Mutations in a nanobody modelled against an HTH iclR-type domain-containing protein

The starting design was a 122-residue nanobody (VHH), placed against a mostly helical surface of an HTH iclR-type domain-containing protein from Alphaproteobacteria. All structures and effects were computed, not measured, and rest on a prediction model's assessment of the interface.

Target sequence: MRDILRSVLLSTARSGRTLTYAELAKQLALQPPHTIHRAGLLLEDLMRDQEAKAEPQLASFVVSRARAGLPTPGFFMLMRELGLYDGPDMGTEARELVEDERARCAQWI

Starting design: EVQLVESGGGLVQPGGSLTLSCAASGFTVSIYTMAWYRQAPGKKRELVAGIFSKGRTNYMDSVKGRFTISRDNAKNSVYLQMNSLRAEDTAVYYCARLGYDIFSDQLYIRSWGQGTLVTVSS

Predicted structure:
Amino acid sequence: MRDILRSVLLSTARSGRTLTYAELAKQLALQPPHTIHRAGLLLEDLMRDQEAKAEPQLASFVVSRARAGLPTPGFFMLMRELGLYDGPDMGTEARELVEDERARCAQWI
Amino acid sequence: EVQLVESGGGLVQPGGSLTLSCAASGFTVSIYTMAWYRQAPGKKRELVAGIFSKGRTNYMDSVKGRFTISRDNAKNSVYLQMNSLRAEDTAVYYCARLGYDIFSDQLYIRSWGQGTLVTVSS
Repeated sequence: MRDILRSVLLSTARSGRTLTYAELAKQLALQPPHTIHRAGLLLEDLMRDQEAKAEPQLASFVVSRARAGLPTPGFFMLMRELGLYDGPDMGTEARELVEDERARCAQWI
Repeated sequence: EVQLVESGGGLVQPGGSLTLSCAASGFTVSIYTMAWYRQAPGKKRELVAGIFSKGRTNYMDSVKGRFTISRDNAKNSVYLQMNSLRAEDTAVYYCARLGYDIFSDQLYIRSWGQGTLVTVSS
């Protein structure tokens, strides 16, 4: 599952697009129930693994439908826990973090 | 798969000390938040101490200055040093791996150990 998650997000990053949590769960072929929650758990594991390896965060391409192209507040909370960000989960600062991280992924690929 | 195995519990007199150990397998301790919880008879399970992936710690008020959480990344283990033990510290102590649900923005317990009994009695 980890390798599939990386492959999906690498493909997303190369396309210049983003994925919602629902679209990610579908592309991972997660079986009901609680597919969106389970996609979030896989993303937490990836985020921790990437931070430990000093890799840029592919999870920055996964967005909440309700947040106008931003990841969930939980993404920003975990970024703060990992020491990668020290700001809010919305507004100009949050959008800049996400754009910068996506750019780092594009350069890293 | 994921396992957490607690040890080090036992009977100790008030004022005494114990070290609890938690051996983890199936995941890397150092990149997750780990915690010790306890449950006394007839009481709710409560958070005792936590250690974040970057090393920050926190403690419940009643154990501050007496208990120390630590980890050994090479042994993939977490410890709870308990000093100046009191009768009210009597409980089953559980090691836990905490997760962060990035979708719902909630902290939750991903895994528990089996528990180790600590009895503080004169």

Numbering is sequential along each chain and follows no antibody scheme. In the binder's CDR1, I31 and Y32 met target D45 and R48. In CDR2, F52, S53 and K54 covered target E51, E81 and L82. CDR3 laid Y100, I102, F103 and Y108 across a largely nonpolar surface, while its R110 paired with target E44 and D45. Each step made one mutation in the parent sequence, meaning the best design up to that point.

Step 1. K54R exchanged a CDR2 lysine that formed a salt bridge with target E51 and rested against target L82. The variant was predicted to bind more weakly and was not kept. The model could not place it reliably. Since the positive charge was preserved, the broader tip of arginine may have fitted less well than lysine.

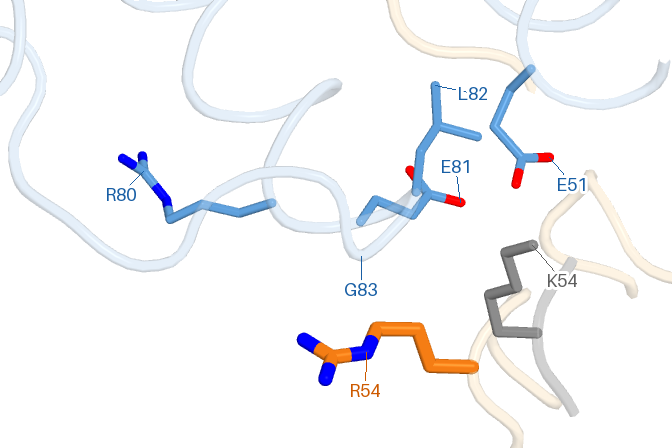
K54R beside target E51, E81 and L82, with the old side chain in gray, the new one in orange and target residues in blue. These views use one predicted model apiece and draw its polar contacts as dashes; the discussion ignores those that don't recur across predictions.

Step 2. Y32D replaced a CDR1 tyrosine that hydrogen-bonded to target D45 and lay against target R48. Predicted binding was greatly reduced, and the parent sequence stood. No dependable pose emerged, but aspartate probably gave up the ring's packing while bringing a negative charge close to D45.

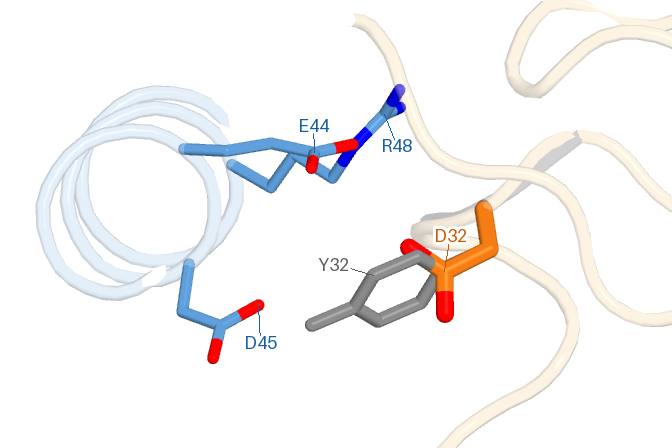
Y32D laid onto the pose of the parent sequence, with target E44, D45 and R48.

Step 3. I31D altered a CDR1 residue that both packed against target R48 and hydrogen-bonded to it through the backbone. This was a much poorer predicted binder, with an uncertain placement, and it was dropped. Although aspartate can pair with arginine, the result suggested that nonpolar contact with R48 mattered more here than an opposite charge.

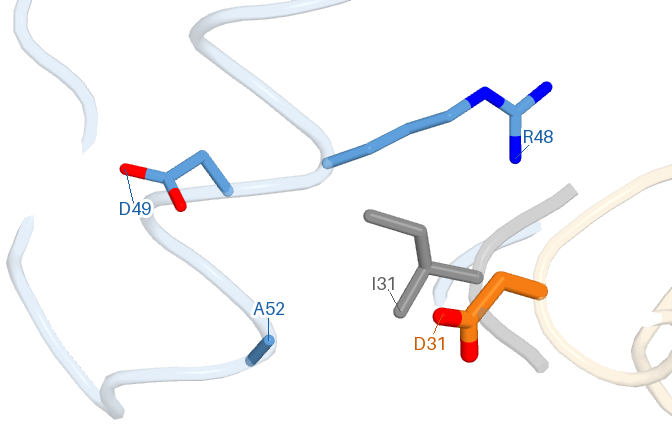
I31D with target R48, D49 and A52.

Step 4. S53K put lysine in place of a CDR2 serine whose backbone and hydroxyl both hydrogen-bonded to target E81. The variant came out behind in the prediction, so serine stayed. Its contacts could not be assigned with confidence. A long lysine, despite its complementary charge, was probably unable to reproduce the close hydrogen bonding of a small hydroxyl side chain.

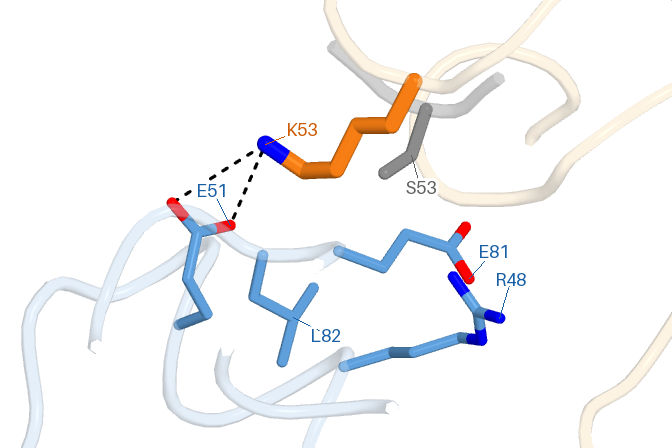
S53K among target R48, E51, E81 and L82.

Step 5. T33K changed a CDR1 threonine that only grazed target R48 and E81. Predicted binding was essentially unchanged, and the mutation was not carried forward. Lysine remained just as marginal and formed no salt bridge with E81, while binder I102 lost its contact with target G40. Position 33 appeared to have room for a longer residue without benefiting from it.

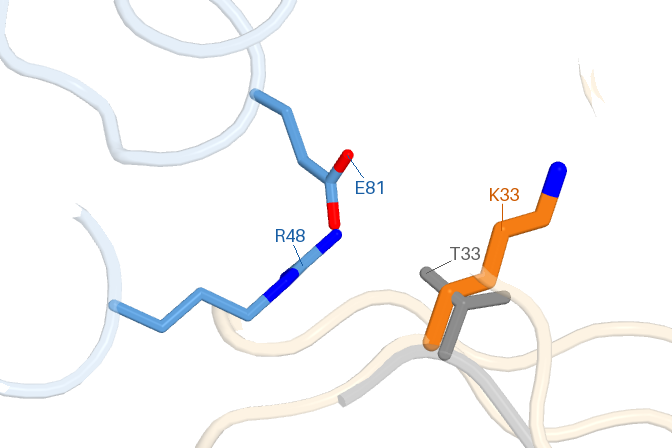
T33K near target R48 and E81.

Step 6. R110I replaced the CDR3 arginine that formed salt bridges with target E44 and D45. The variant was predicted to bind much more weakly and was set aside. The model gave it no reliable orientation. The likely cost was the loss of charge pairing, with a nonpolar side chain left facing an acidic stretch of helix.

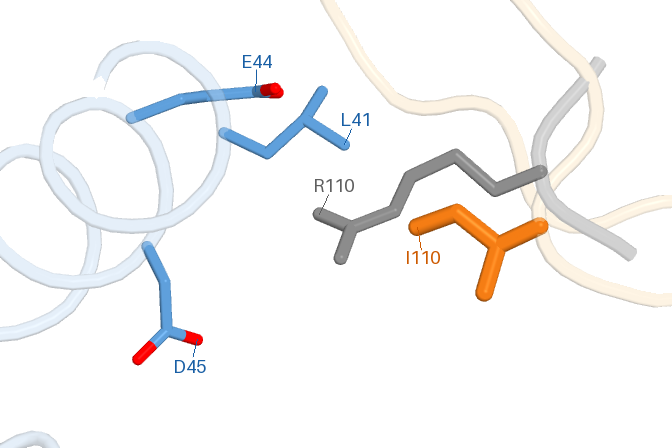
R110I with target L41, E44 and D45.

Step 7. Y32H substituted a smaller aromatic ring for the tyrosine that contacted target D45 and R48. Predicted binding was reduced, and tyrosine was retained. The pose was uncertain, but the loss was milder than with aspartate. Histidine may have preserved some ring packing against R48 while lacking the reach of the tyrosine hydroxyl toward D45.

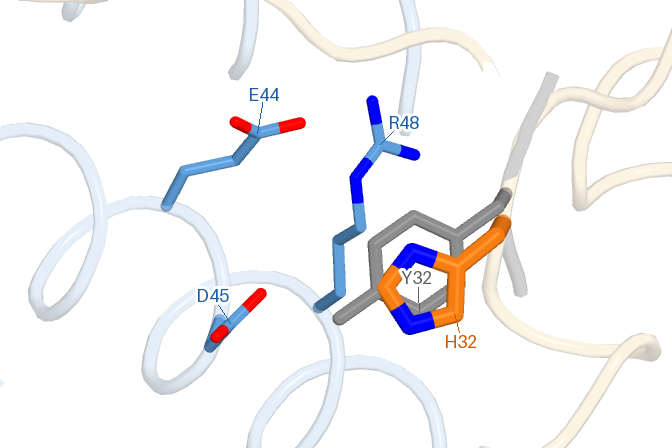
Y32H with target E44, D45 and R48.

Step 8. K54T placed a short, neutral residue where lysine had reached target E51 and L82. The result was a poorer predicted binder that could not be positioned with confidence, and lysine stayed. Threonine could not supply the salt bridge. Taken with K54R, this suggested that the site favored both the charge and the slender shape of lysine.

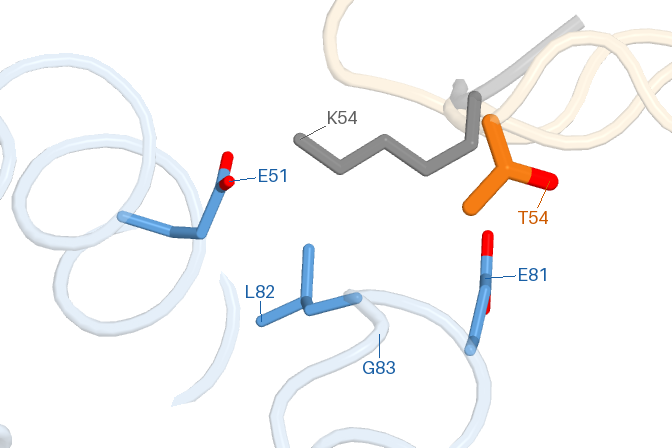
K54T beside target E51, E81 and L82.

Step 9. I102L changed a CDR3 isoleucine that sat against target G40 and made a backbone hydrogen bond to target T72. The variant was predicted to bind more tightly and became the parent sequence. Leucine kept the bond to T72 and packed against target L43, E44, G74 and L78. The two side chains are isomers, so the gain probably came from shape, with branching farther from the backbone suiting the space between the target's helices.

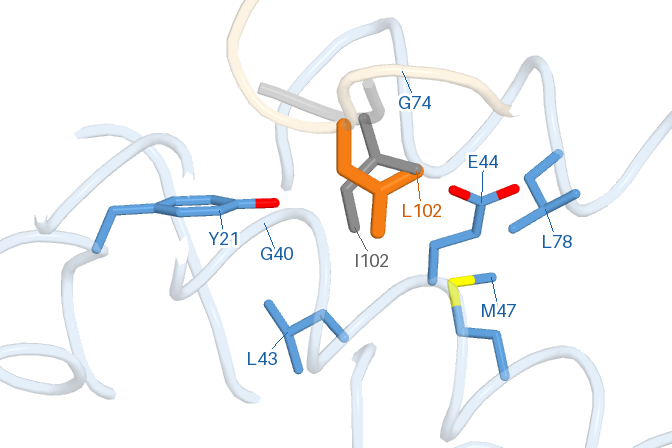
I102L among target G40, L43, E44, G74 and L78.

Step 10. R110A truncated the arginine that, in the new parent sequence, leaned on target L41 as well as pairing with E44 and D45. It came out far behind in the prediction and was discarded. No trustworthy pose was obtained. Because small alanine and bulky isoleucine were both costly, losing arginine was a likelier explanation than crowding by its replacement.

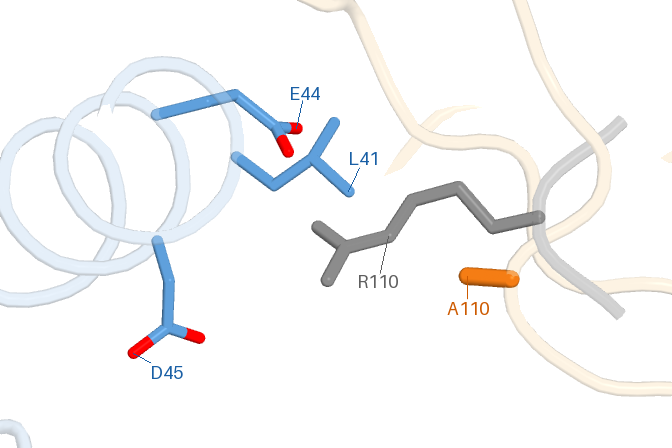
R110A with target L41, E44 and D45.

Step 11. G99Y added a large aromatic side chain at a CDR3 glycine that had only brushed target E44. Predicted binding was greatly improved, and the mutation joined I102L in the parent sequence. The tyrosine lay against target H37 and L41. Binder L102 traded its packing with target L43 and E44 for I36 and T72, and gained a hydrogen bond between its backbone and that of target G74. Binder D101 lost a hydrogen bond to target H37. Covering more of the helix and reseating the loop apparently outweighed those losses.

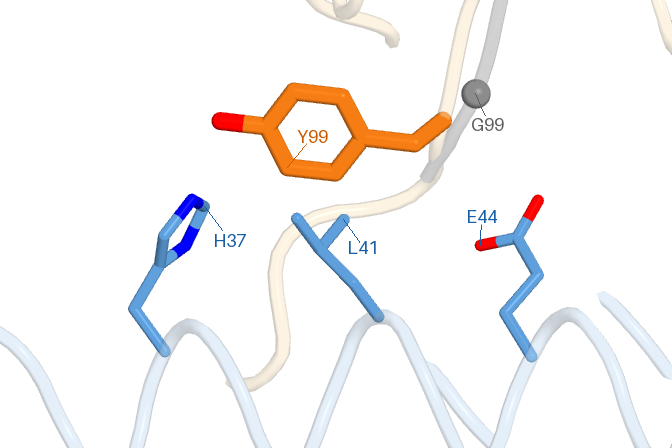
G99Y with target H37, L41 and E44.

Step 12. F52K replaced the CDR2 phenylalanine that lay against target E81. The variant was a much poorer predicted binder and was not adopted. Lysine still touched E81 but formed no salt bridge. In CDR3, Y99 shifted from target H37 to E44 and D45, and L102 lost its packing with target I36 and T72. The broad ring may have supported the binder's seating in a way that a flexible, charged chain could not.

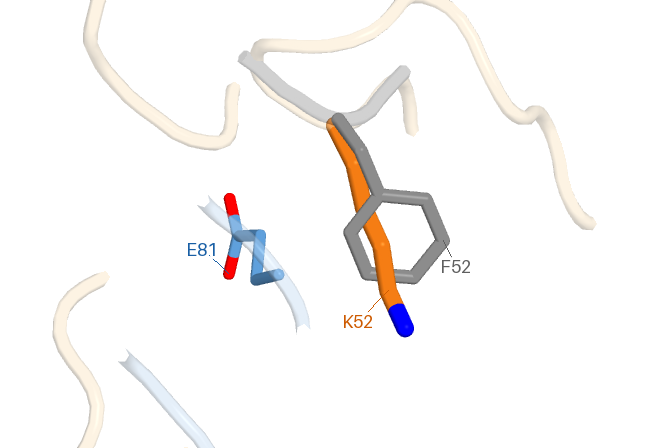
F52K next to target E81.

Step 13. D105G removed a CDR3 aspartate side chain that rested on target M77. The variant came out ahead in the prediction and became the parent sequence, retaining I102L and G99Y. Glycine made only faint contact with target P73, G74 and M77. Binder Y99 left target H37 to pack against E44 and D45, hydrogen-bonding to the latter. Meanwhile, binder R110 lost its salt bridge to D45, and binder L102 lost contact with target I36. Taking a charge away from a nonpolar patch was a plausible cause of the gain.

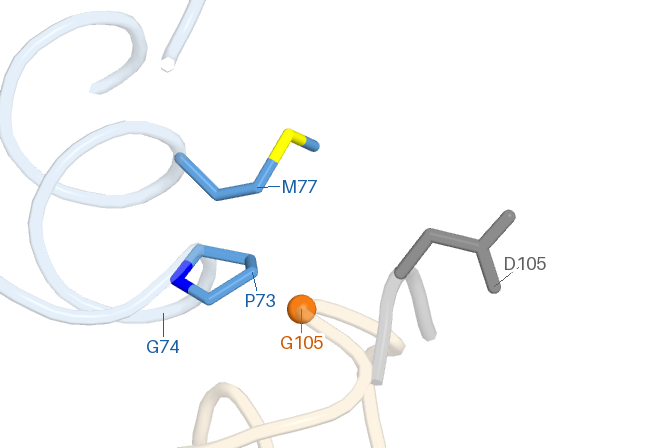
D105G near target P73, G74 and M77.

Step 14. Y108G removed a CDR3 ring that by then lay against target H37. Predicted binding was about the same, so the parent sequence was kept. Glycine had no consistent contact with the target. Binder Y99 moved back from target E44 and D45 to H37, binder Y100 gained contact with target G74, and binder R110 regained its salt bridge with D45. These adjustments may have compensated for the missing ring.

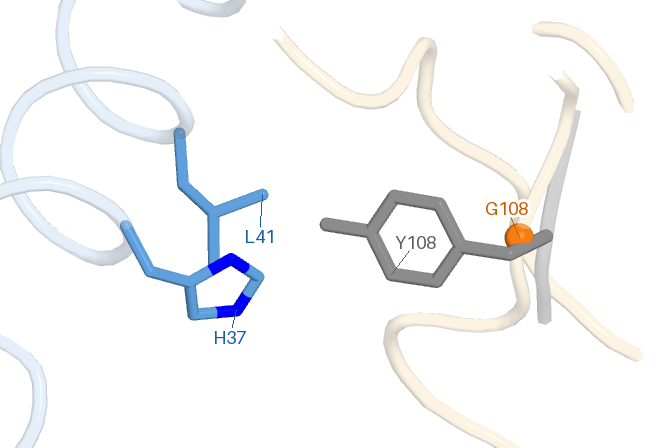
Y108G with target H37 and L41.

Step 15. G105P put a rigid proline at the glycine that skimmed target P73, G74 and M77. The variant came out level in the prediction, and glycine stayed. Proline packed against M77. Binder Y99 again swapped target E44 and D45 for H37, while binder L102 and R110 recovered their contacts with target I36 and D45, respectively. With flexible glycine and rigid proline faring alike, the gain in step 13 more likely reflected removal of aspartate than added loop freedom.

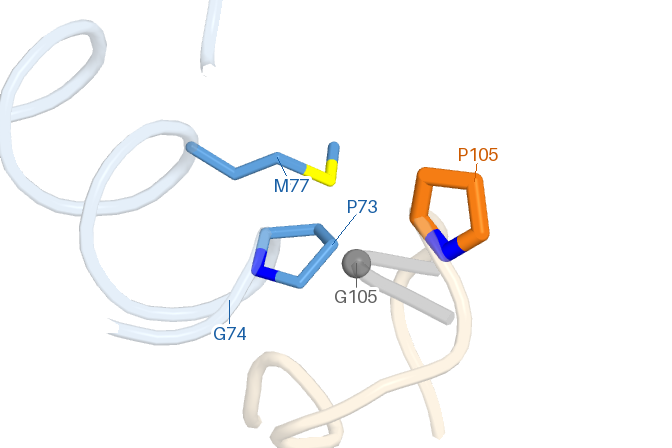
G105P near target P73, G74 and M77.

Step 16. S104G trimmed a CDR3 serine that scarcely reached target P73. Predicted binding was effectively unchanged, and the mutation was not kept. Glycine had the same glancing contact, suggesting that the serine side chain contributed little to the interface.

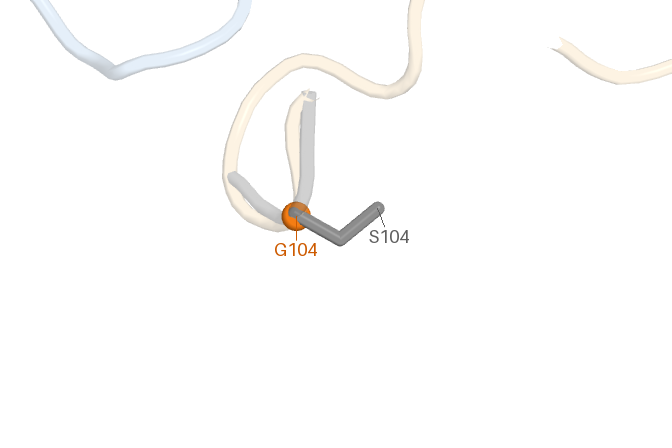
S104G, with no target residue close enough to be drawn.

The best design overall was the parent sequence from step 13, I102L + G99Y + D105G. It was predicted to bind much more tightly than the starting design, and its interface was modelled with confidence.

Final design: EVQLVESGGGLVQPGGSLTLSCAASGFTVSIYTMAWYRQAPGKKRELVAGIFSKGRTNYMDSVKGRFTISRDNAKNSVYLQMNSLRAEDTAVYYCARLYYDLFSGQLYIRSWGQGTLVTVSS

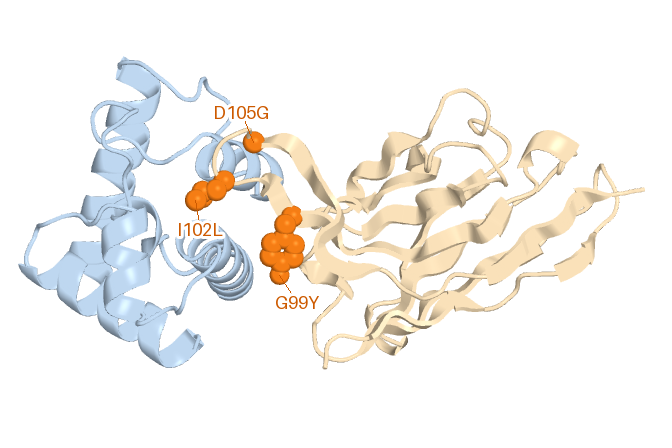
The whole final complex, with the target in pale blue, the binder in pale orange and the side chains that differ from the start as orange spheres.

Against this target, the predictions favored a close, largely nonpolar fit from CDR3. That meant a tyrosine at binder position 99 over the helix bearing target L41, a leucine at 102 with its backbone bonded to target T72 and G74, and glycine or proline rather than aspartate at 105, beside target M77. Binder Y100 and F103 also lined this surface but were never varied. Arginine was strongly preferred to nonpolar residues at 110, although that was tested before Y99 was present, and in the final model R110 kept only its packing against target L41.

In CDR1 and CDR2, the predictions favored a nonpolar I31 and an aromatic, hydrogen-bonding Y32 at target R48 and D45, an aromatic F52 and a small, polar S53 at target E81, and K54 opposite target E51. Binder positions 33, 104 and 108 tolerated the mutations tried. The main thing to avoid was trading packing or close hydrogen bonds for a seemingly complementary charge, since I31D, F52K and S53K each reduced predicted binding despite an oppositely charged target residue nearby.